# Mutating a nanobody against a Bacteroidales excisionase

The target was an excisionase from Bacteroidales, possibly a single domain of the full protein.

Target sequence: MREQTIDTTVCPPLKAEYLDIIDVSKLLKVEQKTVYNWVSAGKIPYLKANGRLLFLREEIDEMLRKQTTE

The binder was a nanobody (VHH) of 125 residues, numbered sequentially along the chain rather than by an antibody scheme.

Starting nanobody: QVQLVESGGGSVQAGGSLRLSCAASGTTSSIIVMGWFRQAPGKEREGVAALIRRIGRTYYADSVKGRFTVSLDNAKNTVYLQMNSLKPEDTALYYCAAEALSTDDDSDYLSKVYWGQGTQVTVSA

The site on the target included a largely hydrophobic loop from Pro12 to Tyr18, strand residues such as Leu47 and Leu54, loop residues Tyr46, Asn50 and Leu56, and a helical face bearing Glu58, Glu59, Glu62 and Arg65. The nanobody's CDR2 loop faced the helix, while CDR3 reached across Leu14, Tyr18 and Asn50.

All structures and mutational effects described here were computed, not measured. Each variant was made from and compared with the parent, meaning the best design up to that point.

## R54Q

Changing Arg54 in CDR2 to glutamine decreased predicted affinity. The arginine had formed a salt bridge with target Glu59 and a hydrogen bond to the backbone of Tyr46. Glutamine can donate hydrogen bonds, but it is shorter and uncharged, so it probably could not fill both roles. The variant could not be placed reliably on the target, leaving its contacts unknown.

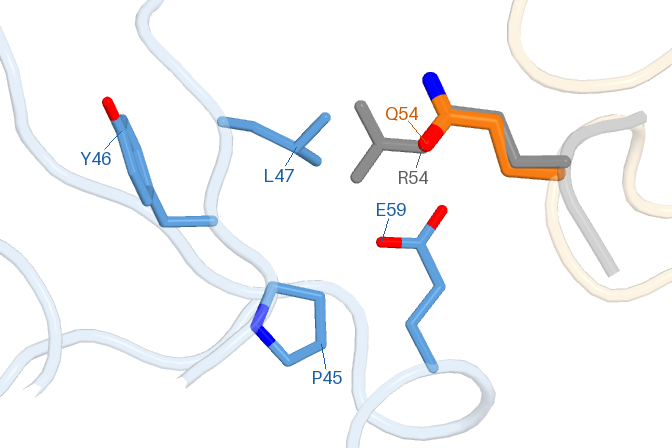
R54Q laid onto the parent's pose, with the old side chain in gray, the new one in orange, and target Pro45, Tyr46, Leu47 and Glu59 in blue. Each close-up shows one of several predicted models, with close polar atoms joined by dashes; a bond that most other predictions lack is treated as absent in the text.

## V113I

Isoleucine in place of Val113 in CDR3 left predicted affinity about the same. Both side chains rested against target Leu14, and the extra carbon found no new partner. Either branched hydrophobic residue seemed to serve, and the parent kept its valine.

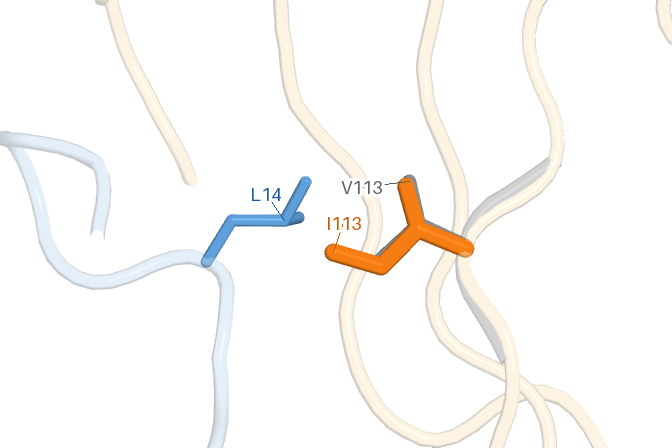
V113I beside target Leu14, with the parent laid onto the variant's pose.

## R54I

With isoleucine at CDR2 position 54, the modelled interaction got weaker, and again no trustworthy pose emerged. A hydrocarbon side chain can neither pair with target Glu59 nor hydrogen-bond to the Tyr46 backbone. Together with R54Q, this suggested that the position depended on arginine's charge and reach.

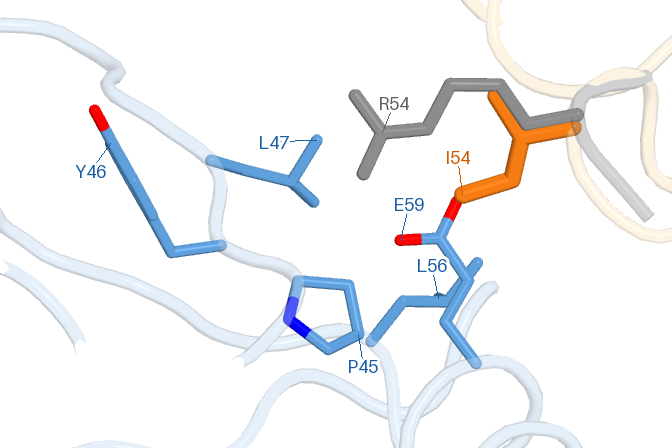
R54I laid onto the parent's pose, near target Pro45, Tyr46, Leu47, Leu56 and Glu59.

## V33L

The variant with leucine replacing Val33 in CDR1 was predicted to bind more tightly, and it became the parent. Valine had touched target Leu14, whereas the longer leucine reached Ala16. Leu14 gained a contact with the nanobody's framework Trp115, and CDR3 Ser107 added a hydrogen bond to target Asn50. The benefit may therefore have come from a better fit across the interface as well as from the leucine itself.

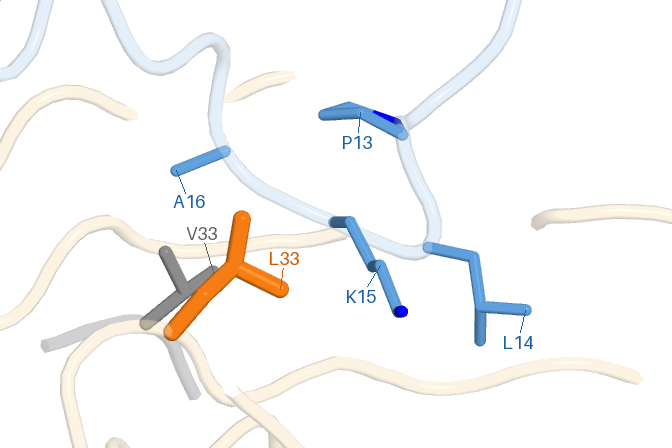
V33L beside target Pro13, Leu14, Lys15 and Ala16.

## D108L

Predicted affinity fell when CDR3 Asp108 became leucine. The aspartate had only grazed target Asn50, and leucine made no lasting contact with the target. Although nanobody Glu44 and Ser111 gained contacts with target Ile6 and Tyr18, respectively, Leu33 left Ala16 and Ser107 lost its added hydrogen bond to Asn50. Asp108 may have helped shape CDR3 for its neighbours.

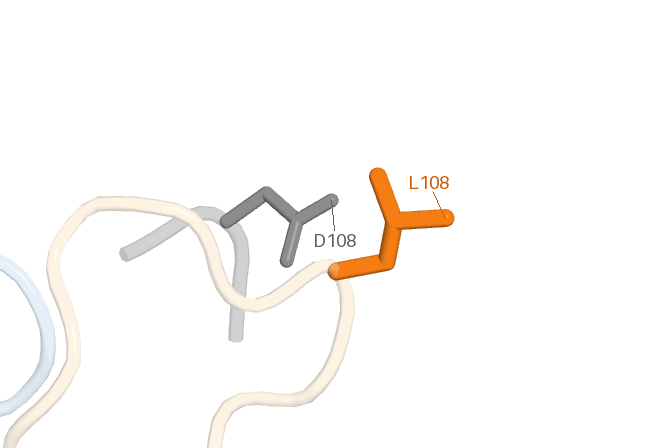
D108L, with no target residue close enough to be drawn.

## D108E/S111G

This pair of CDR3 mutations weakened the modelled interaction. Glu108 kept the negative charge but had no stable contact with the target, and Gly111, like the serine before it, only brushed target Lys15 and Tyr18. Nanobody Ser102 and Ser107 lost hydrogen bonds to Asn50, although the backbone of Asp104 gained one, and CDR2 Tyr59 lost its hydrogen bond to target Glu58. A longer acid or a more flexible glycine could have unsettled the loop, but their effects could not be separated.

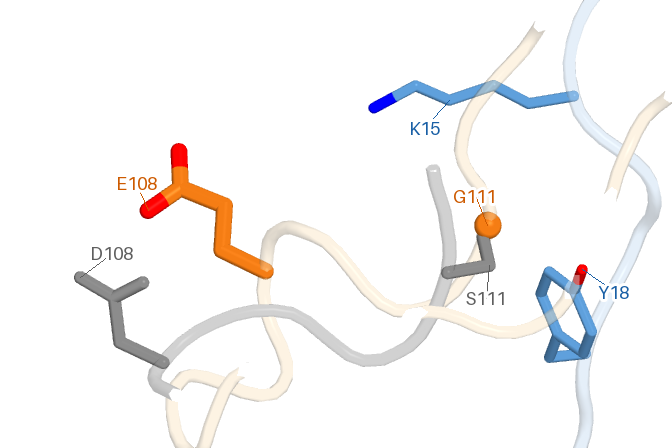
D108E/S111G, with target Lys15 and Tyr18.

## I55F

With phenylalanine replacing Ile55 in CDR2, the nanobody was predicted to bind more weakly. Isoleucine had lain against target Glu58, Glu59 and Glu62, whose side chains offer nonpolar stems beneath their charged tips. The ring kept Glu59 and Glu62 but exchanged Glu58 for Pro45. Nanobody Arg57 gained a salt bridge with Glu62, yet Arg54, Tyr59 and Glu99 lost packing against target Leu47, Pro13 and Tyr18, respectively. The bulkier side chain seemed to fit only at its neighbours' expense.

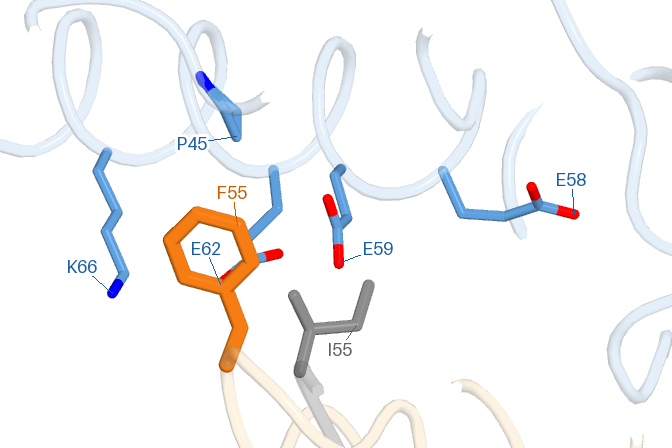
I55F among target Pro45, Glu58, Glu59, Glu62 and Lys66.

## I55V/D105Y

Combining valine at CDR2 position 55 with tyrosine at CDR3 position 105 lowered predicted affinity. The shorter valine retained target Glu59 and Glu62 but no longer reached Glu58. Tyr105 settled against target Asn50 and Gly51, which the aspartate had merely skimmed. Meanwhile, nanobody Leu33 moved from Ala16 to Leu14, Arg54 left Leu47, and Ser107 lost a hydrogen bond to Asn50. Either mutation could have been responsible.

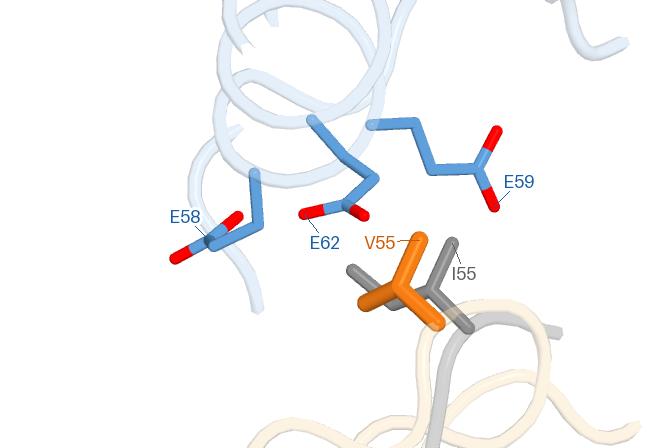
I55V, one mutation of the pair, beside target Glu58, Glu59 and Glu62.

## I32V/D104L

The modelled interaction got stronger with valine at CDR1 position 32 and leucine at CDR3 position 104, and both were carried forward. Ile32 had contacted target Leu47 and Leu56, while valine kept only Leu56. Leu104 stayed at the fringe of Asn50, as the aspartate had. Elsewhere, nanobody Leu110 lost contact with target Arg52, and nanobody Arg57 was no longer close to target Arg65. Relief of that like-charge repulsion may have helped, but the contacts did not clearly explain the gain, and neither mutation was tested alone.

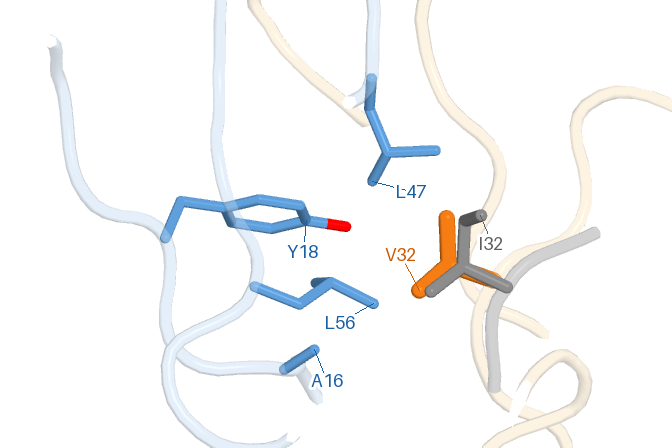
I32V, one mutation of the pair, near target Ala16, Tyr18, Leu47 and Leu56.

## V113S

Serine at CDR3 position 113 decreased predicted affinity. The parent's valine had nestled against target Leu14 and Lys15, but the small, polar serine held on to neither. Nanobody Ile55 also shifted from Glu58 to Glu62, and Tyr59 lost its hydrogen bond to Glu58. Since isoleucine had been tolerated here, the position appeared to need hydrophobic bulk.

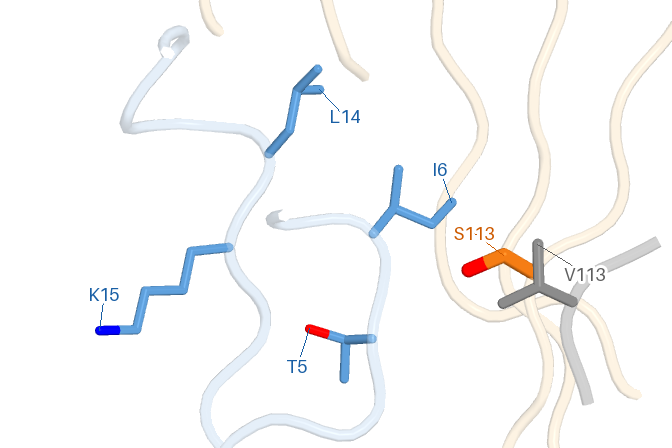
V113S near target Thr5, Ile6, Leu14 and Lys15.

## L33Y

Enlarging CDR1 Leu33 to tyrosine gave a weaker modelled interaction. The ring kept leucine's contact with target Ala16 and added Leu14. However, nanobody Tyr59 lost its hold on Pro13 and Glu58, Ile55 left Glu58, and Arg57 came close to target Arg65 again. Leucine had improved on valine, but tyrosine may have been too large to leave the adjacent CDR2 in place.

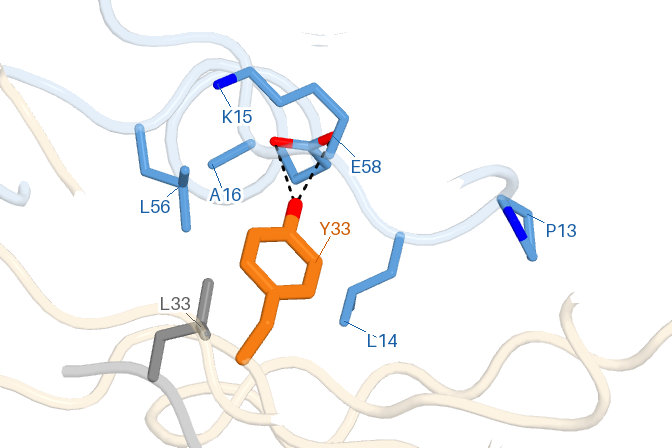
L33Y among target Pro13, Leu14, Lys15, Ala16, Leu56 and Glu58.

## A50M/I55N

Predicted affinity dropped sharply with these two CDR2 mutations. Ala50 had been in light contact with target Pro12 and Pro13, and methionine pressed against Pro12 and Leu14. Asn55 gave up isoleucine's packing against Glu58 and Glu59, remaining only loosely near Glu59 and Glu62. Nanobody Arg54 and Tyr59 also lost Leu47 and Pro13, respectively. Crowding at position 50 and the loss of nonpolar surface at 55 were both plausible causes.

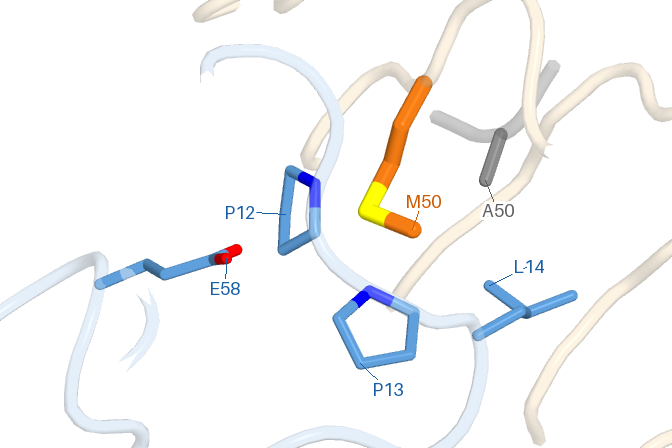
A50M, one mutation of the pair, beside target Pro12, Pro13, Leu14 and Glu58.

## E99Q

The variant with glutamine for CDR3 Glu99 was predicted to bind more weakly. Glutamate had lain against target Lys15 and Tyr18 and hydrogen-bonded to Tyr18 and the Ala16 backbone. Glutamine kept the Tyr18 interactions, but its backbone partner became Leu14, and both it and nanobody Val113 lost Lys15. An amide replaces one accepting oxygen with a donor group, which probably favored a different alignment along the target loop.

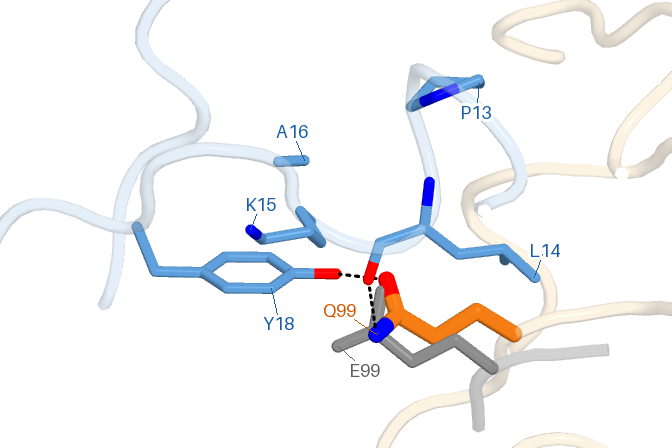
E99Q beside target Pro13, Leu14, Lys15, Ala16 and Tyr18.

## I52Y

Tyrosine in place of CDR2 Ile52 increased predicted affinity, making this variant the parent. Isoleucine had contacted target Glu58, and tyrosine kept that contact while extending to Pro13. Nanobody Leu33 and Ala50 also closed in on Pro13, and Ile55 gained Glu62. Aromatic rings pack well against proline, so the tyrosine probably helped complete a cluster around it.

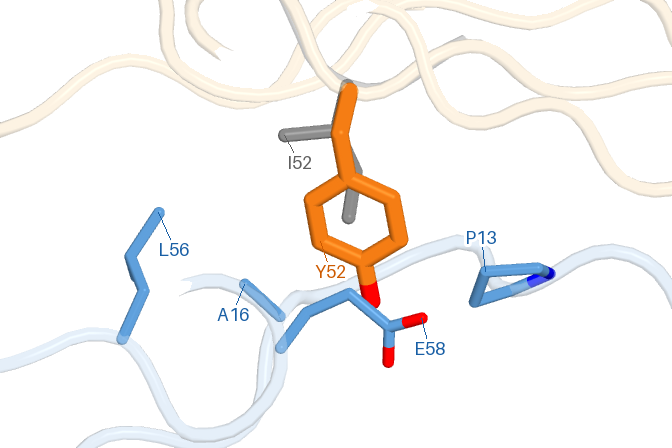
I52Y among target Pro13, Ala16, Leu56 and Glu58.

## Y52I/R57N

Restoring isoleucine at position 52 while changing Arg57, also in CDR2, to asparagine made the modelled interaction much weaker. Nanobody residues 33, 50 and 52 all lost their packing against target Pro13. In the parent, Arg57 had formed salt bridges with Glu58 and Glu62 despite lying near Arg65, whereas asparagine offered only a hydrogen bond to Glu62. The reversal undid a known predicted gain, and the size of the drop suggested that losing arginine also mattered, though R57N was never tested alone.

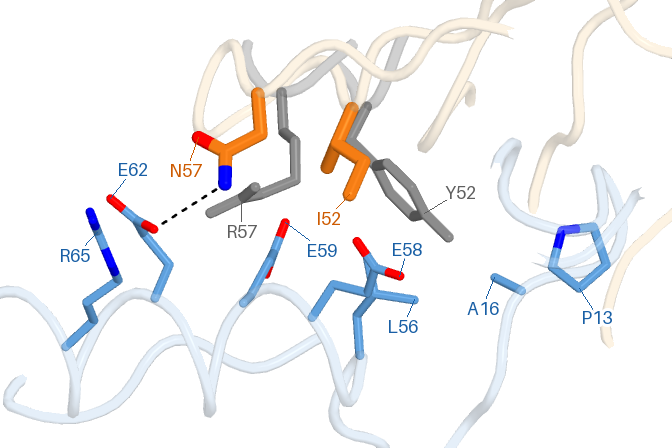
Y52I/R57N with target Pro13, Ala16, Leu56, Glu58, Glu59, Glu62 and Arg65.

## L33M/E99I

With methionine at CDR1 position 33 and isoleucine at CDR3 position 99, the nanobody was predicted to bind far more weakly. Met33 contacted target Leu14 instead of Pro13 and Lys15. Ile99 lay against Leu14 and Ala16 but could not reproduce glutamate's hydrogen bonds to Tyr18 and the Ala16 backbone. The whole pose shifted, taking nanobody Tyr52 off Pro13. Losing the polar anchor was a likely contributor, given E99Q, although methionine's share was unknown.

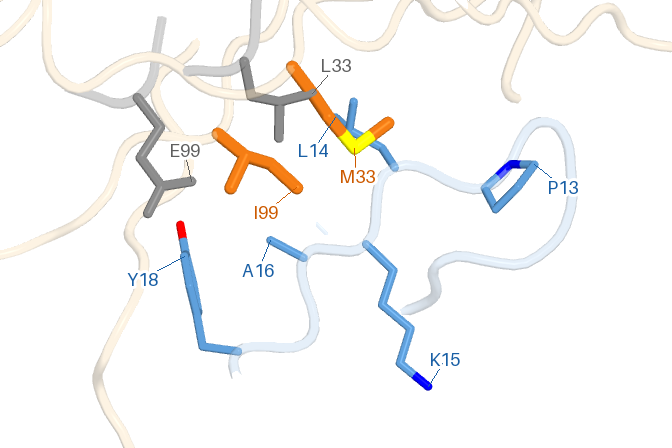
L33M/E99I beside target Pro13, Leu14, Lys15, Ala16 and Tyr18.

## D105R

Reversing the charge at CDR3 position 105 left predicted affinity essentially unchanged, so the parent was retained. Aspartate had grazed target Asn50, and arginine did little more at Asn50 and Gly51. Charge seemed to matter little at this edge of the interface.

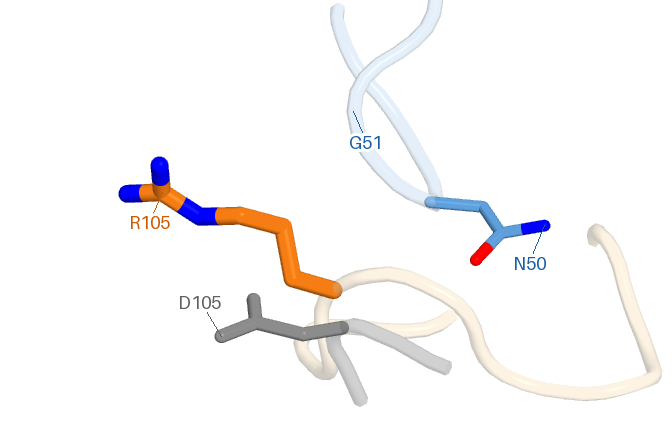
D105R near target Asn50 and Gly51.

## The resulting design

The best design carried I32V/V33L/I52Y/D104L. It was predicted to bind far more tightly than the starting nanobody, although confidence in its modelled interface was only moderate.

Final nanobody: QVQLVESGGGSVQAGGSLRLSCAASGTTSSIVLMGWFRQAPGKEREGVAALYRRIGRTYYADSVKGRFTVSLDNAKNTVYLQMNSLKPEDTALYYCAAEALSTLDDSDYLSKVYWGQGTQVTVSA

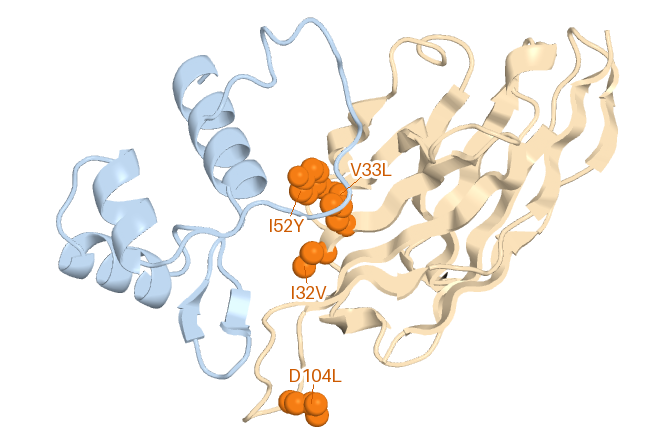
The final complex, with the target in pale blue, the nanobody in pale orange, and side chains that differ from the start as orange spheres.

## What the predictions favored

Against the target's acidic helix, the predictions favored arginine at nanobody position 54, paired with Glu59 and the Tyr46 backbone, and probably at 57, paired with Glu58 and Glu62. Between them, the medium-sized, nonpolar Ile55 was never bettered.

Around target Pro12 and Pro13, they favored tyrosine at nanobody position 52 and leucine at 33, alongside the original Ala50 and Tyr59. Target Leu14 was covered by Phe37, Trp115 and a branched hydrophobic residue at 113. Glu99 supplied the preferred hydrogen bonds to target Ala16 and Tyr18, while nanobody Leu101 and Leu110 covered Tyr18 and the nearby strands, and Ser102, Ser107 and Tyr109 held Asn50. Val32 and Leu104 were supported only as a pair.

The predictions argued against removing the charge at 54 or 99, placing aromatic rings at 33 or 55, putting serine at 113, or replacing Asp108. A new local contact was no guarantee of a predicted gain, especially when neighbouring residues lost their hold on Pro13, Asn50 or Glu58.